Interviewer: The target is a DUF317 domain-containing protein from Actinomycetes, possibly just one domain of it, and the binder is a nanobody.

Target: MERIVDLDAAAAEIERRYGEWAGAGLKVGATTWREEAAEWPQSLETERDRVRDPDSVGVSIVGAEGAEAEITLFRGGWADVGFFSERTGWEAVFECPAIRSPAQFGAVLDAVTTRAFGTGSAGSAATPTTRQ

Starting design: QVQLVESGGSLVQPGGSLRLSCAASGRTDDLKGMGWFRQAPGKEREFVAAIRLRSGSTNYADSAKGRFTLSRDNTKNTVYLQMNSLKPDDTAVYYCAAAVRFSNYRREEDYDYWGQGTQVTVSS

The predicted pose of the binder on its target:
């Protein structure tokens, strides 16, 4: 797999958000790594130093009433994004956005958790003065 | 592109146990989930259990909770349904299914591939 995006920097985007997610009441799985050379079904590693040449990094998040999100970034420059919750009417959403940087991955993490669980949506407070 | 083969269906007495197996072959790299459905005579096919292949997260129909356990073999393209405390109402053909898309895996339309089924009969 081509090396388009830095997976270690992307893992830092996940780690930066653990506290916020936990504070919102979400159950957050450990950051997981997949070894590129591993045969299917590839074991996921939670210890970075047990993986020599990762091809992906991921996280699973569980919310209220069985709401779930699963996000995996592939070093080739895309993510597999899946989630469902009360906010989606319990309909699954599956998207494969292009990701060219760790910062874009962080933005995808934020968008997914807002859409699935409502995290960060309080920052969209009403515009106070431009409309009557 | 993906073939699924169930095995392990049998005749058992009430209170007994069975382990069903589903072996996947072909282009399995894209599979995101696998599940079990069952169809009793004269009834519609219904969801039993499903697993997300990357995370290992499982979910169960109410009728299966506490009695059935879905697991996967880390060294094979195989999932297992361990069925304990079997009742006559569990008599059905059990189908394995596999999906290439993320979902909650509780509906037939969530799945892209289906096995041929294996018969489970619970009778005294």

How does the starting design sit?

Designer: All structures and outcomes here come from computation, so they are plausible but unconfirmed by measurement. Numbering runs sequentially along each chain, without an antibody scheme.

The binder's CDR3 lays Phe102 against the target's Glu70 and strand residues Gly82, Phe83 and Phe84. In CDR2, Arg52 forms a salt bridge with target Glu68, while Arg54 meets target Leu44 and Thr72. In CDR1, Lys32 pairs with target Asp80, and Thr28 rests on the target's loop residue Trp40.

Interviewer: What does S103A do in CDR3?

Designer: Predicted binding is essentially unchanged, so the starting design remains the running best. Ser103 only grazes target Phe84 and Ala92, and alanine grazes just Ala92, suggesting that the hydroxyl contributes little.

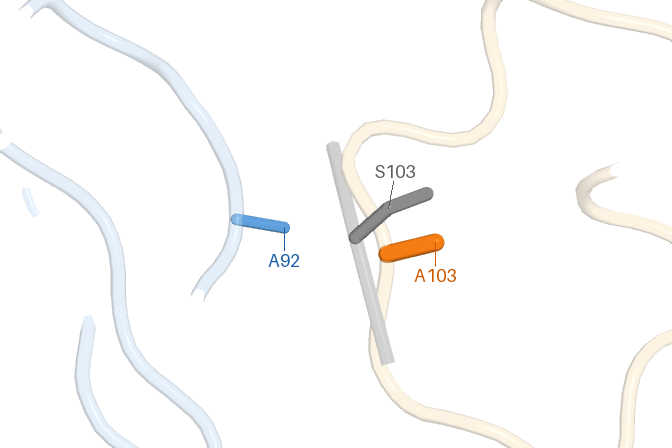
S103A beside target Ala92, with the old side chain gray, the new one orange and target residues blue. Each close-up shows one of several predicted models, with close polar atoms joined by dashes; a bond that most other predictions lack is treated as absent in the text.

Interviewer: And T28F/R54V/F102L, spanning all three CDRs?

Designer: This mutant is predicted to weaken binding and is dropped. All three original residues touch the target, but the mutant has no reliable pose, and the blame cannot be divided.

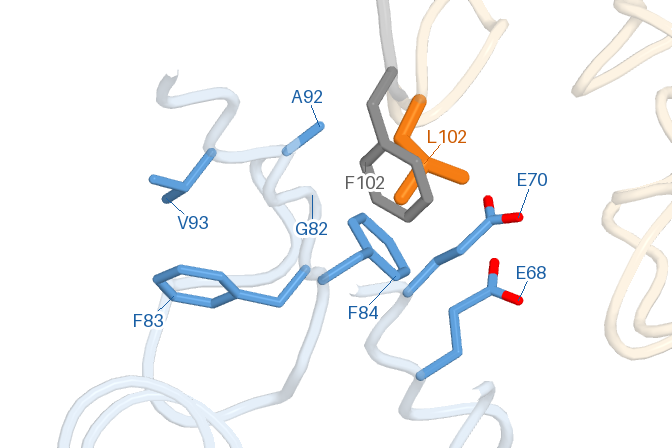
F102L with target Glu70, Gly82, Phe83 and Phe84.

Interviewer: What about D29Y in CDR1?

Designer: The predicted effect is positive, making this the running best. Asp29 brushes target Trp40, whereas tyrosine brushes target Arg34, and binder Arg101 now leans on target Phe94. Such light contacts hardly explain the gain, though shedding a negative charge may suit this acidic target.

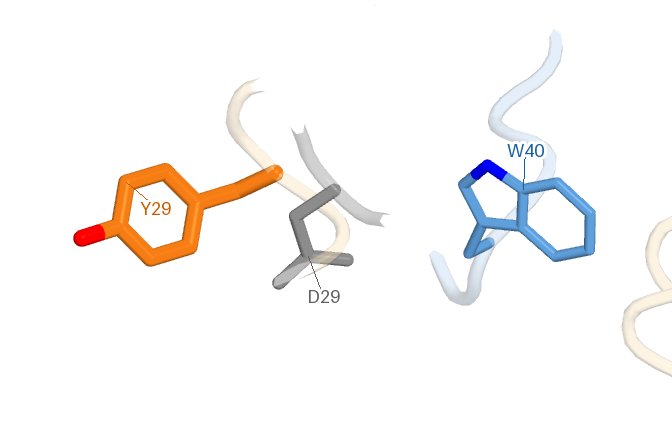
D29Y near target Trp40.

Interviewer: How does R54V fare alone?

Designer: It is predicted to weaken binding, so arginine stays. Although close to the like-charged target Arg34, Arg54 lies against target Leu44, Glu70 and Thr72 and hydrogen-bonds to Ser56, Thr72 and the Thr32 backbone. Valine gives no dependable pose, perhaps being too short to supply replacement contacts.

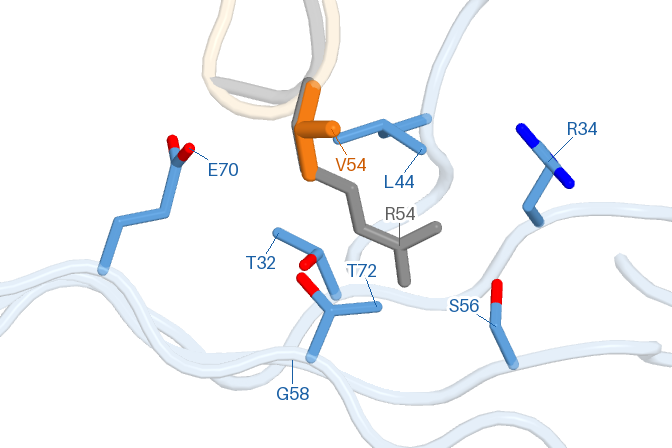
R54V laid onto the earlier pose, among target Thr32, Arg34, Leu44, Ser56, Glu70 and Thr72.

Interviewer: What happens with L53Q/F102R/N104M?

Designer: The predicted effect is strongly negative, and none is kept. Beforehand, Leu53 skims target Trp40, and Phe102 and Asn104 both touch target Phe84; afterwards the pose is uncertain. Putting a charge against an aromatic patch could be costly, but that substitution is not isolated.

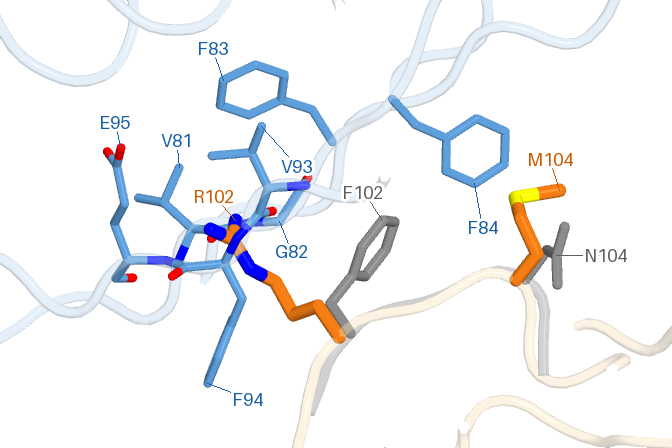
F102R/N104M laid onto the earlier pose, by target Phe83, Phe84 and Phe94.

Interviewer: And T28V/V100I/R101V?

Designer: Predicted binding holds level, and the running best stands. The new valines at 28 and 101 preserve packing on target Trp40 and Phe94, respectively, while Ile100 loses a faint touch on Phe94. Binder Tyr29 gains a hydrogen bond to the target's Ala38 backbone, without net benefit.

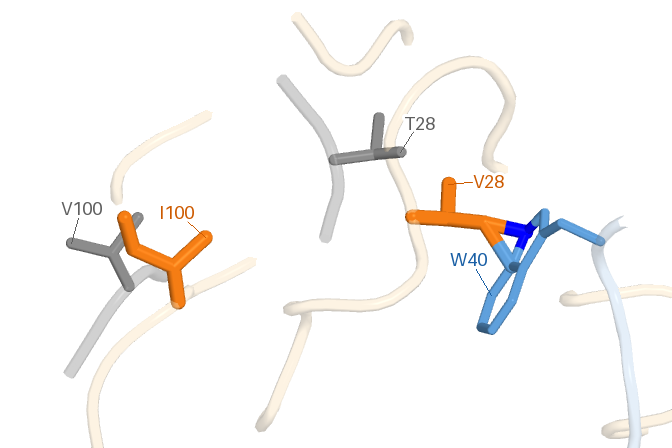
T28V/V100I with target Trp40.

Interviewer: What does L53E do in CDR2?

Designer: The predicted effect is neutral, so leucine stays. Glutamate sits more fully against target Trp40, and binder Arg54 is no longer near target Arg34, yet neither shift brings an advantage.

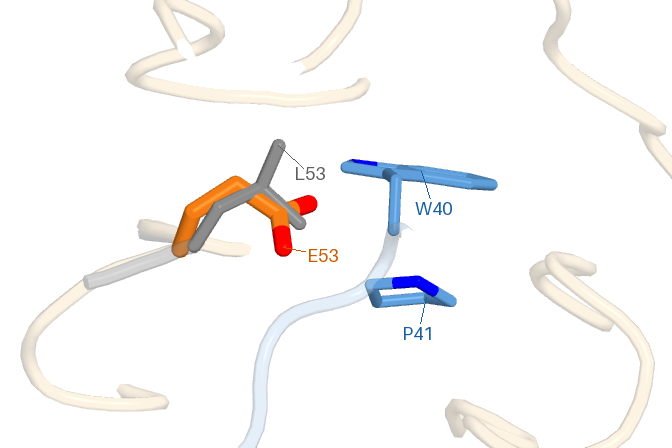
L53E beside target Trp40 and Pro41.

Interviewer: What about reversing a CDR3 charge with R101E?

Designer: That is predicted to strengthen binding, and it joins the running best. Both side chains lie against target Phe94, and no new salt bridge appears, so the contacts leave the gain unexplained.

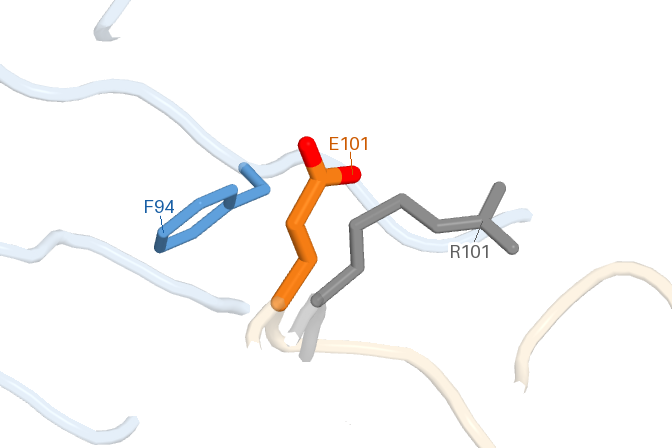
R101E against target Phe94.

Interviewer: And S103G?

Designer: It makes no real difference to predicted binding and is set aside. Serine skims target Ala92, and glycine skims Ala92 and Phe84. As with alanine, the side chain seems to matter little here.

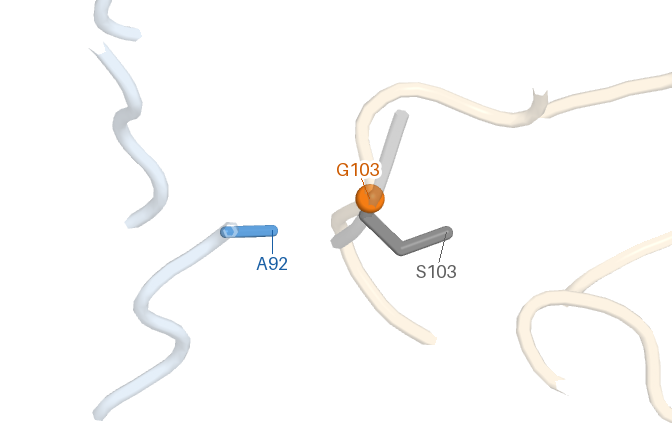
S103G near target Ala92.

Interviewer: How does M34V/R54L/R106K fare?

Designer: It is predicted to strengthen binding greatly, and all three carry forward. Binder Val34 touches target Trp40 as methionine did, and position 106 makes no lasting contact either way. Leu54 trades arginine's hydrogen bonds for packing on target Phe74 and Asp80, and binder Val79 gains target Pro41.

Leucine removes a positive charge near target Arg34 and reaches farther than valine, which may help, but no substitution can take sole credit.

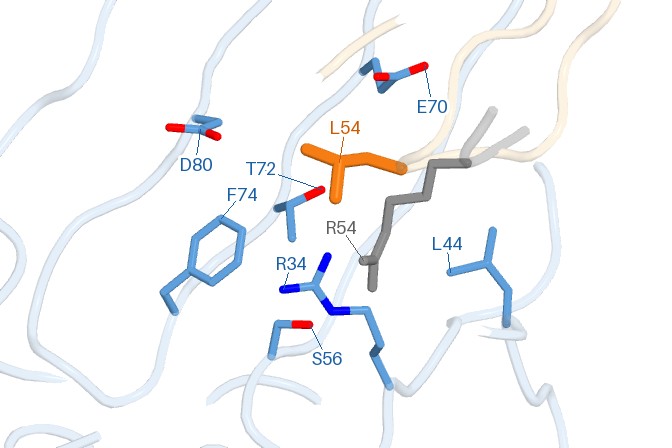
R54L among target Arg34, Leu44, Thr72, Phe74 and Asp80.

Interviewer: What about L54E/E101M/F102V?

Designer: Predicted binding weakens sharply, and the mutant is discarded. No trustworthy pose remains to compare with the earlier packing on target Phe74, Phe84 and Phe94. Charging position 54 and shrinking position 102 are both plausible causes.

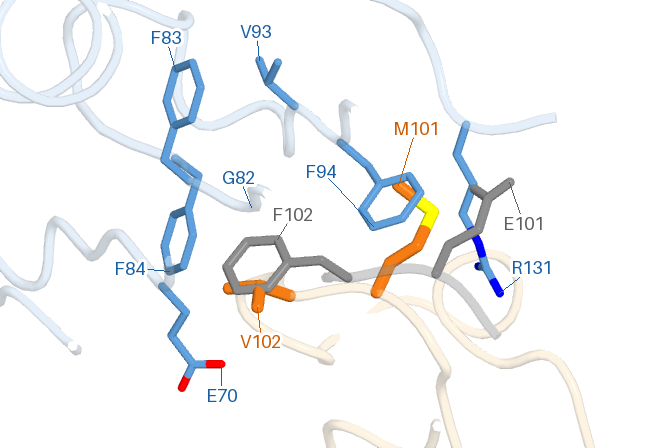
E101M/F102V by target Glu70, Phe83, Phe84 and Phe94.

Interviewer: And L53D?

Designer: The predicted effect is strongly negative, so leucine remains. In the running best, Leu53 now packs against target Trp40. Aspartate hydrogen-bonds to it instead, and binder Leu54 loses target Phe74. Glutamate's longer chain did pack there, in an earlier design, so lost packing may matter more than charge.

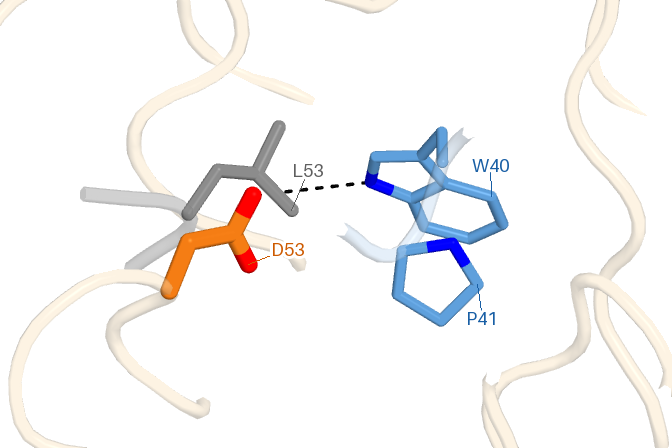
L53D beside target Trp40 and Pro41.

Interviewer: What does Y29F/L31S/L54S do?

Designer: It is predicted to weaken binding substantially and is not kept. By this stage, Tyr29 lies against target Met1, Arg34 and Phe74 and hydrogen-bonds to Arg34 and Asp55. Phenylalanine, lacking the hydroxyl, moves to target Trp40.

Binder Ser31 swaps packing on Trp40 for a hydrogen bond, and Ser54 leaves target Phe74 to bond with Ser60 and Glu70. The new polar contacts apparently cannot repay the combined losses.

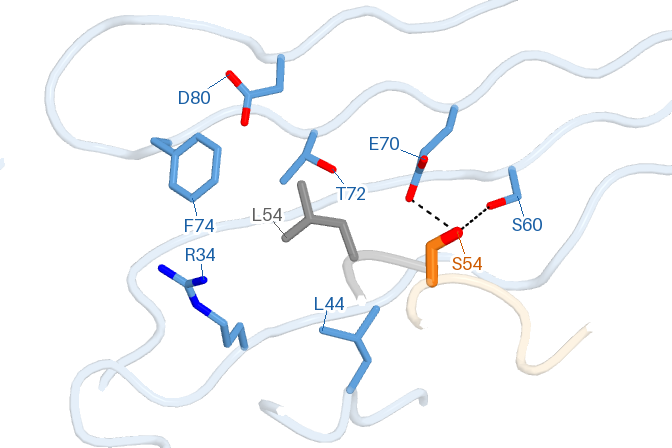
L54S among target Ser60, Glu70, Phe74 and Asp80.

Interviewer: How about L53M?

Designer: Binding is predicted to weaken markedly, leaving the running best in place. Methionine shifts from target Trp40 to Pro41, while binder Val34 loses Trp40 and Leu54 loses target Phe74. Hydrophobicity alone seems insufficient; leucine's shape may help seat its neighbors.

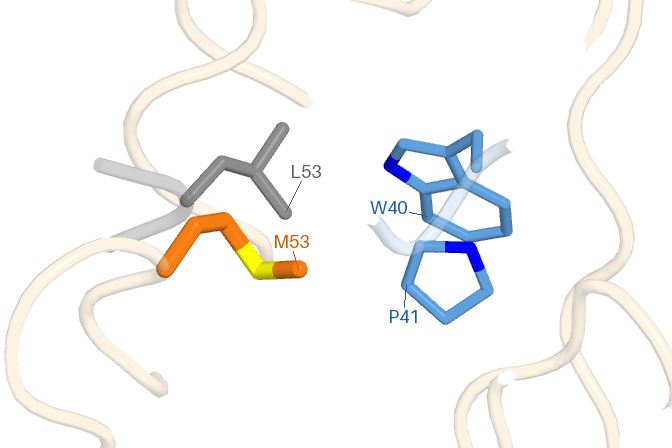
L53M with target Trp40 and Pro41.

Interviewer: And S57V in CDR2?

Designer: Its predicted effect is negligible, and serine stays. Ser57 now only brushes target Glu68, and valine adds just a light touch on target Ser60, suggesting a tolerant edge position.

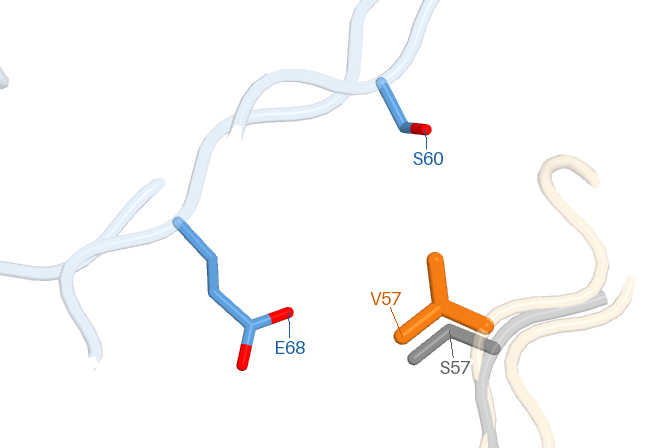
S57V near target Ser60 and Glu68.

Interviewer: What does F102L do alone?

Designer: It has a large negative predicted effect and is rejected. Phe102 spans target Glu70, Gly82, Phe83, Phe84, Ala92 and Phe94, while leucine yields no convincing pose. Glycine's missing side chain probably leaves a flat space that a ring fills better.

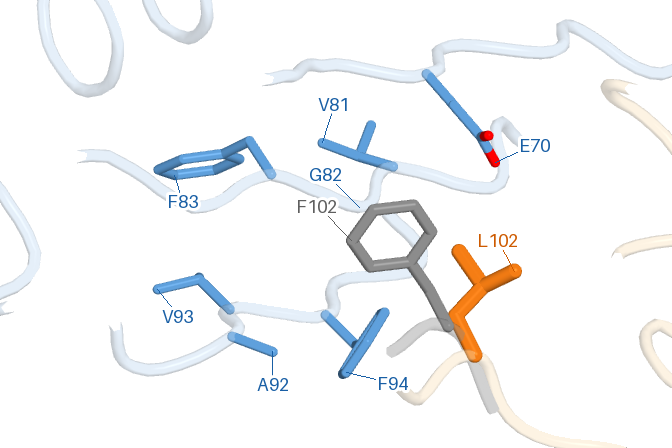
F102L by target Glu70, Gly82, Phe83, Ala92 and Phe94.

Interviewer: Which design is best overall?

Designer: The one carrying D29Y/M34V/R54L/R101E/R106K, predicted to bind far more strongly than the start, with a confidently modelled interface.

Final design: QVQLVESGGSLVQPGGSLRLSCAASGRTYDLKGVGWFRQAPGKEREFVAAIRLLSGSTNYADSAKGRFTLSRDNTKNTVYLQMNSLKPDDTAVYYCAAAVEFSNYKREEDYDYWGQGTQVTVSS

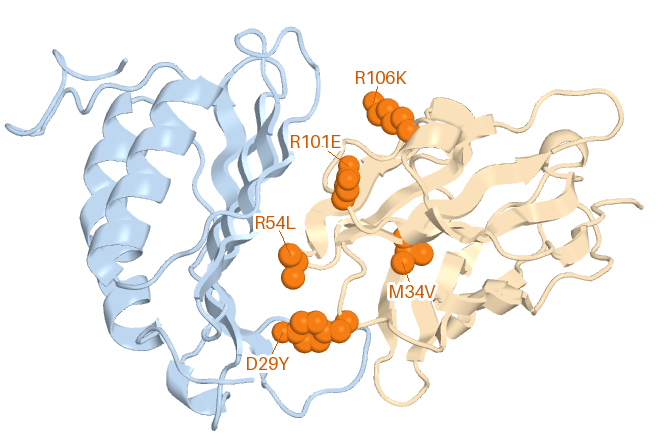
The final complex, with the target pale blue, the binder pale orange and side chains differing from the start as orange spheres.

Interviewer: What does this target want from a binder?

Designer: The predictions favor phenylalanine at binder position 102, over the target's Gly82 and neighboring aromatics, and leucine at 53, against target Trp40. Binder Leu31, Val34 and framework Val79 also surround that tryptophan. They favor tyrosine at 29, glutamate at 101 and, on evidence from combined substitutions, leucine at 54 against target Phe74.

Binder Lys32 and Arg52 supply salt bridges to target Asp80 and Glu68, though neither is varied. Positions 57 and 103 tolerate the small replacements tried. The predictions argue against shrinking Phe102, placing aspartate or methionine at 53 or valine at 54, and trading the packing around target Trp40 and Phe74 for hydrogen bonds.